# An antibody Fv against a Corynebacterium DUF5318 protein

Target, a DUF5318 domain-containing protein from Corynebacterium: MVEFQGQISHRFARAKTLAAWRANKVKQDTICDADSLLLAAAKFHGVPASTPCPICNKTNLREVLWVYGDELKRAAGSARSLTEIEQFAAAGLTFTVHRVEVCTNCKWNYLLMTAIAAPSYKSDT

Starting antibody Fv: VH: QVQLRESGPGLVKPSQTLSLTCTVSGDSVSNERNFWNWIRQRPGRGLEWIGYIDYSGTTNYNPSLRSRIAISLETAKNQLSLRLSSVSAADTAIYYCARATPVGNTLVGPLKIGFWGQGTLVTVSS VL: DIQMTQSPSSLSASVGDRVTITCRASHNVYDRLNWYQQKPGKAPKLLIYAVSNLQSGVPSRFSGSGSRTDFTLTISSLQPEDFAAYYCQQNVYGQFTFGQGTRLEIK

The two are predicted to dock like this:
């Protein structure tokens, strides 16, 4: 139904950022800076992860799938469910998906992965 | 030091396609944090966003211009381009390329346009 | 589509004055609102990002406030180099939209 292409993981950069914070090279308020839109997206459109927040350790992270690209028209720049992403791809659209983690308690946030979502014409046949 | 420079013809005839190039130095068009923008300003008017392209080639366009815009990257030359089709006198403007970057750790966070080219005037006239 | 309306469209002020420029969005833009300065014949320059954060090198007499749909740029004590055009700009929902601009002129 949907094919994810050109996946890029940002987990190495995430590990570097956390190491810098643990070493007191980066202040917490500079990395716990999710804005009100990203927090709302995490609360209302995010999926709970099994991973606790690496900063505050008080709640599990939420993951948001953020989509954009001109073929999406008005849906561009919004948080979407995997089902909605599959529906866009089934309609023949190609677009970018960002997987982002957010802590709704301390506002930690990080880009985990990027990919191009595209139609999968042969995935089930 | 990041520098952006627009180039292209200064005069375009009505109904033709306007084509501009932005050459980037001091940064890479392939940097995943960069959103490369085109913005224009008609004489005596304000700023109008045209669209952006990111490192992956994904574009987002101003809805009022979407049907006429194509933005692309030429990574080998460290350039981005703008094509605007079917131009008229209303497209006479100074055209800027500009780099936007996210404030936080994600590409979906707030964006700020911290670097601008000096602009190039394009006149649409018969 | 999100529309951004600035007030006033122009104003005259004297050096030392306190100046306030407002920006109103047609939809909630949350905190994703920036301010730019443009001097005649020059490219715009970022002043304030995400409502209230000063860009590096911007004098502290500039400040921003607001949320959701209503935003304000304030210059606490106007200097000769501050006579310019000012633009607000939103960056929500995959769109960048500028206000129509405010021209600040010497009285």
């Amino acid at each position: 139904m949907v094919e994810f292409q050109g996946q890029i993981s940002h987990r190495f950069a995430r590990a570097k950022t956390l190491a810098a914070w643990r070493a007191n090279k980066v202040k917490q308020d500079t990395i716990c800076d999710a804005d009100s839109l990203l927090l709302a997206a995490a609360k209302f459109h995010g999926v709970p992860a099994s991973t606790p927040c690496p900063i505050c350790n008080k709640t599990n992270l939420r993951e948001v799938l953020w989509v954009y690209g001109d073929e999406l028209k008005r849906a561009a720049g919004s948080a979407r469910s995997l089902t909605e992403i599959e529906q866009f791809a089934a309609a023949g659209l190609t677009f970018t998906v960002h997987r982002v983690e957010v802590c709704t308690n301390c506002k930690w946030n990080y880009l985990l992965m990027t990919a191009i979502a595209a139609p999968s014409y042969k995935s089930d046949t | 030091q990041v520098q952006l420079r627009e180039s292209g013809p200064g005069l375009v005839k009505p109904s033709q396609t306007l084509s501009l190039t932005c050459t980037v130095s001091g940064d890479s068009v392939s940097n995943e944090r960069n959103f490369w923008n085109w913005i224009r300003q008609r004489p005596g008017r304000g700023l109008e966003w045209i669209g952006y392209i990111d490192y992956s080639g994904t574009t987002n366009y101003n809805p009022s211009l979407r049907s006429r815009i194509a933005i692309s990257l030429e990574t080998a030359k460290n350039q981005l381009s703008l094509r605007l089709s079917s131009v008229s006198a209303a497209d006479t403007a100074i055209y800027y390329c500009a780099r936007a970057t996210p404030v936080g750790n994600t590409l979906v966070g707030p964006l700020k346009i911290g670097f601008w080219g000096q602009g190039t005037l394009v006149t649409v006239s018969s | 589509d999100i529309q951004m309306t600035q007030s006033p469209s122009s104003l005259s002020a004297s050096v030392g004055d306190r100046v306030t420029i407002t920006c109103r969005a047609s939809h909630n833009v949350y905190d994703r609102l920036n301010w730019y300065q443009q001097k005649p014949g020059k490219a715009p320059k970022l002043l304030i990002y995400a409502v209230s954060n000063l860009q590096s090198g911007v004098p502290s007499r500039f400040s921003g406030s607001g949320s959701r749909t209503d935003f304000t740029l304030t210059i606490s004590s106007l200097q000769p180099e501050d006579f310019a055009a000012y633009y607000c700009q939103q960056n929500v929902y995959g769109q960048f939209t500028f206000g129509q601009g405010t021209r600040l002129e010497i009285k």

Binder residues carry H: or L: for the heavy or light chain and are numbered sequentially along each. Residues without a prefix belong to the target. Every structure and outcome here is a computed prediction, with no laboratory measurement behind it.

In the starting model, CDR-H3 lies against a largely hydrophobic patch formed by Leu38, Trp66, His98, Val100 and Leu111, and reaches Asn109 and Tyr110. CDR-H2 meets Tyr68, Asp70 and Thr96, while CDR-H1 touches His10. The light chain contacts Asp35, Ser36 and Leu37.

## CDR-H3 and its flanking contacts

Round 1 combines H:T59S and H:T106E. According to the structural model, the pair greatly decreases binding, and it is set aside. H:Thr59 hydrogen-bonds to Asp70 backbone to backbone, which serine could also do. H:Thr106 nestles against Val100, Asn109, Tyr110 and Leu111, where a long, charged glutamate may fit poorly. The variant has no reliable pose, however, and the two substitutions cannot be judged separately.

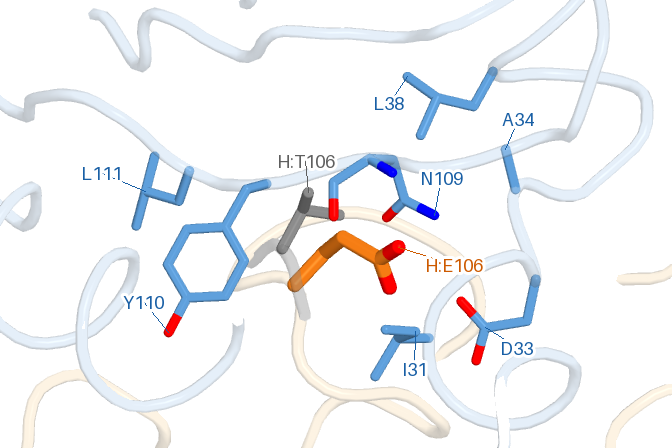
H:T106E overlaid on the earlier design's pose near Asn109, Tyr110 and Leu111, with the old side chain gray, the new one orange and target residues blue. In every panel, a dashed line is a polar contact in that particular model; some don't hold up in repeat predictions, and the text doesn't count them.

Round 2 tries L:R32N. Upon this substitution, the complex is predicted to form far less readily, so the starting design stays. L:Arg32 makes a salt bridge with Asp35 and rests against Leu37. The model cannot place the variant with confidence, but a short, neutral asparagine plausibly lacks both the reach and the charge this spot needs.

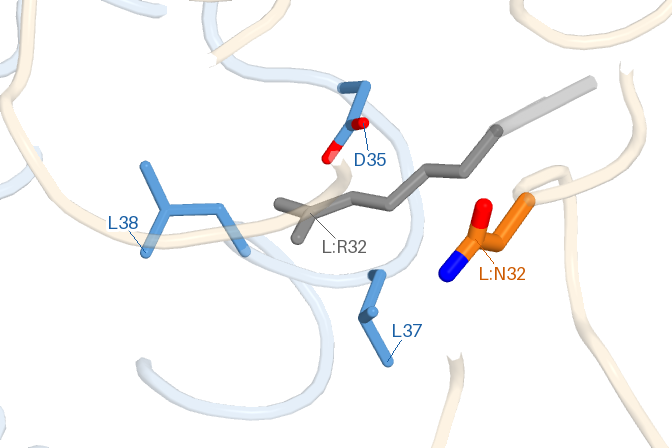
L:R32N with target residues Asp35, Leu37 and Leu38.

Round 3 pairs H:N60G with H:L107P. This variant is a keeper, predicted to bind better, and becomes the best design so far. H:Asn60 only grazes Tyr68, Gly69, Asp70 and Ala76, and glycine retains just a faint contact with Asp70. H:Leu107 lies against His98 and Leu111; proline keeps the Leu111 contact and adds a backbone hydrogen bond to Tyr68.

Nearby, H:Asn105 gains packing on Ile31 and a backbone hydrogen bond to Asp33, while H:Asp54 lets go of Tyr68 and H:Tyr55 loses its bond to Thr114. Proline may hold CDR-H3 in a favorable shape, although the credit belongs to the pair.

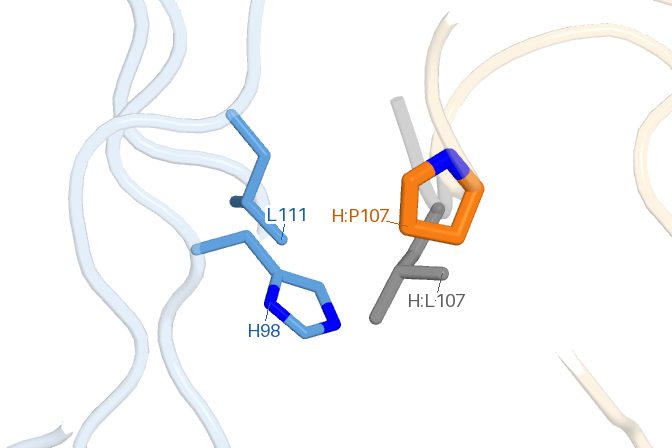
H:L107P with target residues His98 and Leu111.

Round 4 introduces L:Y30V and L:R32Y. When you put both into the binder, predicted affinity falls sharply, and neither is kept. L:Tyr30 and L:Arg32 both lean on Leu37, and the variant yields no dependable pose. Valine offers less surface than tyrosine, and tyrosine cannot replace arginine's salt bridge with Asp35. Given round 2, losing the arginine could be enough to explain the result.

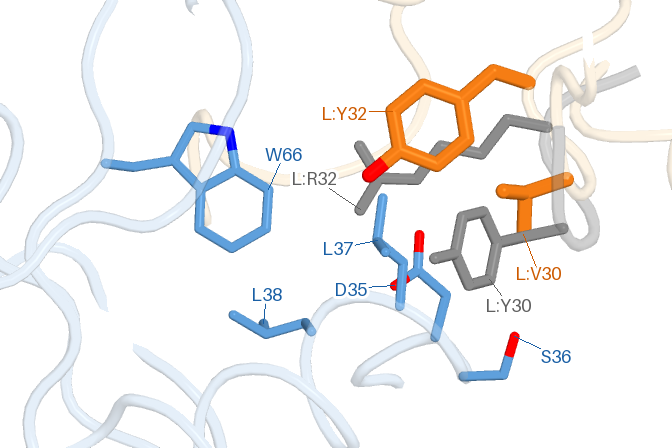
L:Y30V and L:R32Y with target residues Asp35, Ser36, Leu37, Leu38 and Trp66.

Round 5 tests L:G94I. This variant is predicted to bind less tightly than the best design so far and is not carried forward. L:Gly94, in CDR-L3, just brushes Ala76 and Gly77. Isoleucine packs against Tyr68, and L:Tyr93 gains contact with Gly77, but the backbone bond from H:Pro107 to Tyr68 disappears. The added bulk seems to disturb an arrangement worth more than the new packing.

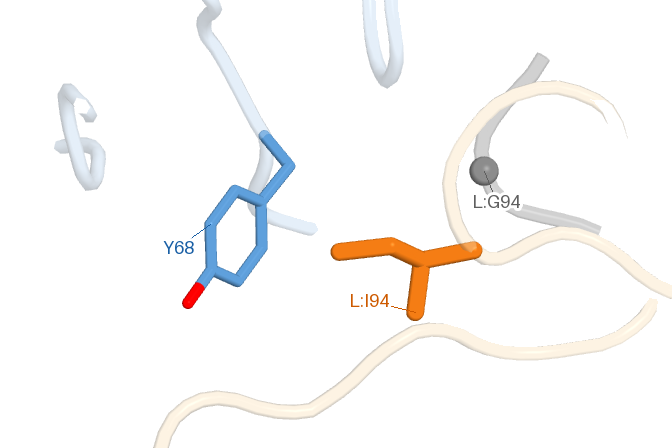
L:G94I beside target Tyr68, with the earlier binder overlaid on the new pose.

## The heavy chain around Asn109 and Thr96

Round 6 combines H:T58Y and H:N105S. According to the structural model, binding decreases greatly, and the pair is discarded. H:Thr58 packs against Thr96 and hydrogen-bonds to it. H:Asn105 touches Ile31, bonds through its backbone to Asp33, and bonds to the backbone of Asn109. Tyrosine may be too large for the first site, or serine too small for the second. With no trustworthy pose, the cause stays open.

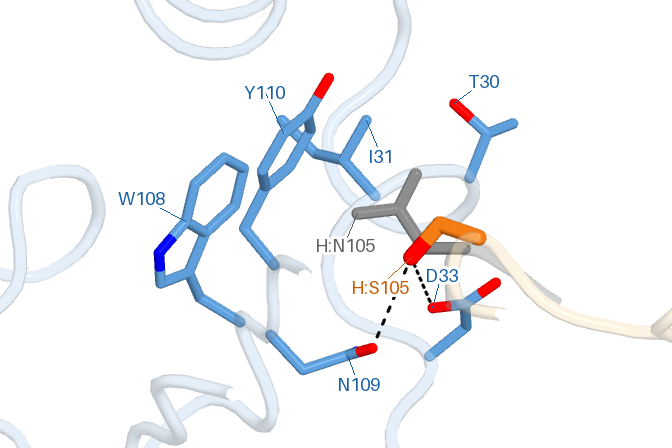
H:N105S with target residues Ile31, Asp33, Asn109 and Tyr110.

Round 7 tries H:T106Q. Upon this substitution, the complex is expected to form far less readily, so threonine stays. H:Thr106 sits against Asn109, whereas glutamine reaches over to Asp33 and Ala34 and hydrogen-bonds to the backbones of Asp33 and Asp35. H:Pro107 picks up Val100 but loses its bond to Tyr68. Together with the glutamate of round 1, this suggests that a long side chain here unsettles the loop, even when it finds hydrogen bonds of its own.

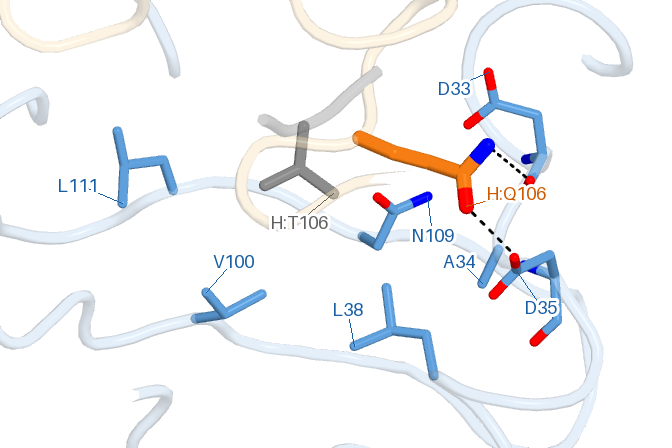
H:T106Q with target residues Asp33, Ala34, Asp35 and Asn109.

Round 8 tests H:N105T. The variant is one to keep, with better predicted binding, and is now the best design so far. Threonine gives up asparagine's contacts with Ile31 and Asp33, but retains the bond to the Asn109 backbone and adds a bond to its side chain. H:Glu32 also gains a hydrogen bond to His10. A compact, branched hydroxyl residue appears to suit Asn109. Serine also has a hydroxyl, but its pairing with H:T58Y in round 6 prevents a fair comparison.

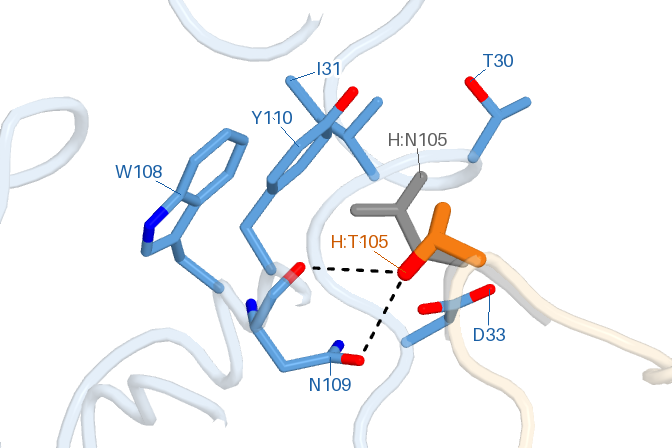
H:N105T with target residues Ile31, Asp33, Asn109 and Tyr110.

Round 9 pairs H:S56T with H:T58N. With these in the binder, predicted affinity falls steeply, and both are dropped. The new residues still hydrogen-bond to Thr96, but position 56 loses its packing on Ile116 and position 58 its packing on Thr96. H:Asp54 also loses a bond to Thr96.

In exchange, H:Asn58 bonds to the Tyr68 backbone, H:Thr105 to Thr30 and Asp33, and H:Thr106 to Asn109. The contacts do not readily explain so large a loss, though close fit may matter more here than extra polar bonds.

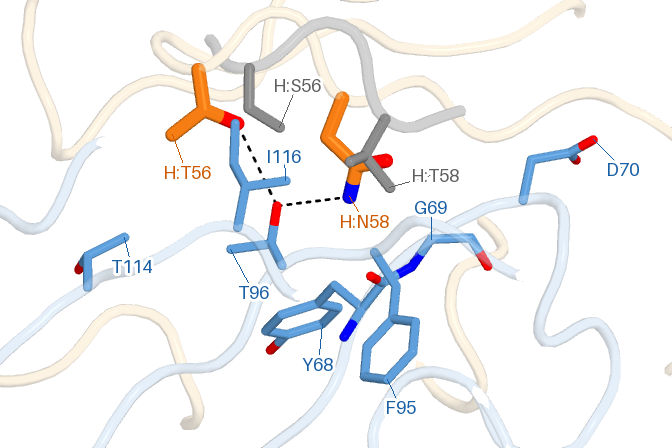
H:S56T and H:T58N with target residues Tyr68, Thr96 and Ile116.

Round 10 introduces H:S56V and H:P107T. This variant is computed to bind far less tightly than the best design so far, which stands. Valine keeps the Ile116 contact but has no hydroxyl for Thr96. H:Thr107 hydrogen-bonds to His98, giving up proline's packing on His98 and Leu111 and its backbone bond to Tyr68.

Also lost are the bonds from H:Glu32 to His10 and from H:Asp54 to Thr96, along with the packing of H:Thr106 on Leu111. Either substitution could be responsible, since each removes chemistry that seems to match its surroundings.

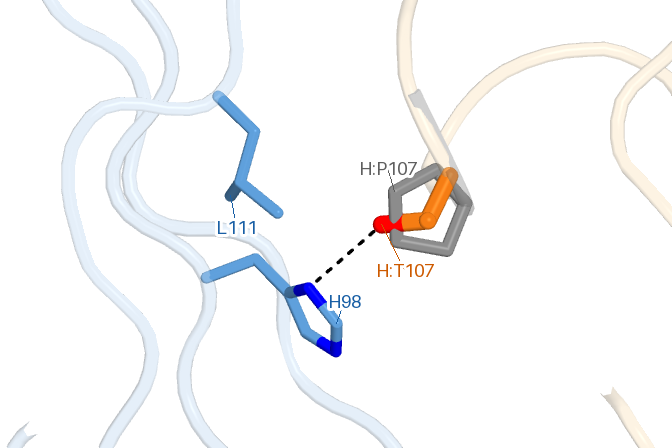
H:P107T with target residues His98 and Leu111.

## The His10, Tyr68 and Asp70 contacts

Round 11 combines H:E32D and H:D54L. According to the structural model, the pair increases binding, making this the best design so far. H:Glu32 packs on His10 and bonds to it. The shorter aspartate keeps that bond, adds one to Thr114, and packs against Ile8 and Thr114.

At position 54, leucine trades aspartate's hydrogen bond to Thr96 for packing on Tyr68 and Thr96. H:Thr58 also gains contact with Tyr68, and H:Thr106 with Asn109. A nonpolar side chain plausibly suits the Tyr68 ring better than a carboxylate, but neither substitution is tested alone.

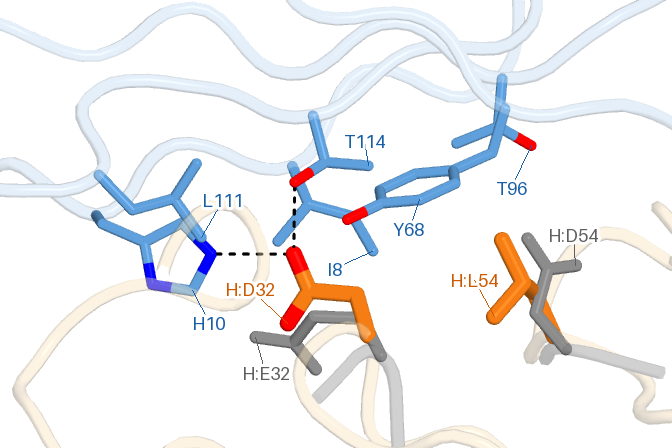
H:E32D and H:D54L with target residues Ile8, His10, Tyr68, Thr96 and Thr114.

Round 12 tries H:D32N. Upon this substitution, the complex is predicted to form about as readily, and aspartate is retained. Asparagine keeps the His10 bond but loses the Ile8 and Thr114 contacts. H:Tyr55 exchanges packing on Ile8 for a bond to His98. H:Thr105 swaps its Asn109 bonds for packing on that residue and a backbone bond to Asp33. These shifts may offset one another, and a negative charge at position 32 appears dispensable.

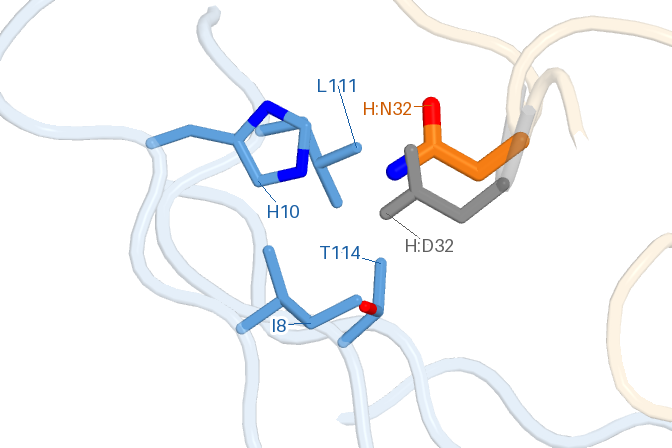
H:D32N with target residues Ile8, His10 and Thr114.

Round 13 tests H:Y61L. The variant brings no real gain or loss in predicted binding and is not adopted. Like tyrosine, leucine packs on Asp70 and hydrogen-bonds to it through the backbone. H:Thr105 loses its bond to the Asn109 side chain, at no evident cost. Position 61 does not seem to need an aromatic ring.

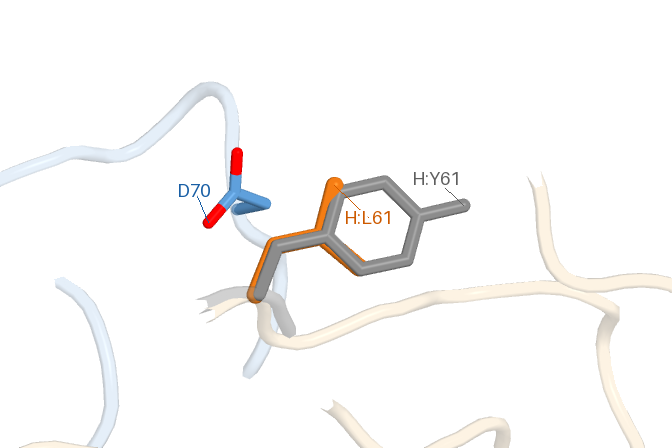
H:Y61L with target residue Asp70.

Round 14 tries H:Y61F. When you put it into the binder, predicted affinity holds, so tyrosine stays. Phenylalanine preserves both the backbone bond and the packing at Asp70. As with leucine, this suggests that the tyrosine hydroxyl contributes little.

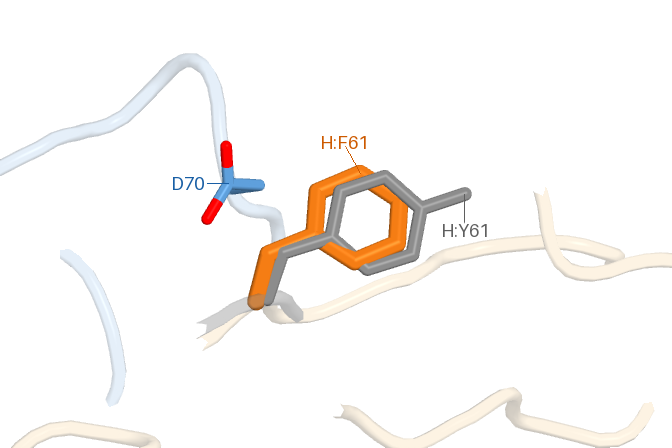
H:Y61F with target residue Asp70.

## What this target wants from a binder

The best design overall comes from round 11. It carries H:E32D, H:D54L, H:N60G, H:N105T and H:L107P, with the light chain unchanged. Its interface is modelled with confidence, and it is predicted to bind far better than the starting design.

Its sequence: VH: QVQLRESGPGLVKPSQTLSLTCTVSGDSVSNDRNFWNWIRQRPGRGLEWIGYILYSGTTGYNPSLRSRIAISLETAKNQLSLRLSSVSAADTAIYYCARATPVGTTPVGPLKIGFWGQGTLVTVSS VL: DIQMTQSPSSLSASVGDRVTITCRASHNVYDRLNWYQQKPGKAPKLLIYAVSNLQSGVPSRFSGSGSRTDFTLTISSLQPEDFAAYYCQQNVYGQFTFGQGTRLEIK

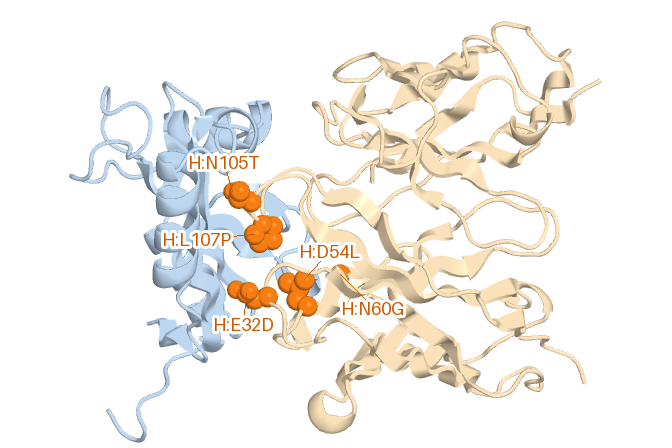
The whole final complex, with the target pale blue, the binder pale orange and side chains that differ from the start as orange spheres.

The predictions favor a compact CDR-H3: threonines at H:105 and H:106 beside Asn109 and Tyr110, and proline at H:107 against His98 and Leu111, its backbone bonded to Tyr68. H:Val108 fills the patch of Leu38, Trp66, His98 and Val100, though it is never varied. On the light chain, they favor the long, positive L:Arg32 opposite Asp35.

In CDR-H2, the favored design has nonpolar H:Leu54 against Tyr68 and the small hydroxyl residues H:Ser56 and H:Thr58 at Thr96, although the evidence for these comes from paired substitutions. Asp70 is held by the backbones of H:59 and H:61 and by an untested salt bridge from H:Arg66. There is room for choice at H:61, where tyrosine, phenylalanine and leucine fare alike, and at H:32, where aspartate or asparagine can bond to His10.

The predictions argue against removing L:Arg32, placing a long polar side chain at H:106, or adding bulk at L:94. They also caution against trading close packing near Thr96, or the backbone bond to Tyr68, for new contacts elsewhere.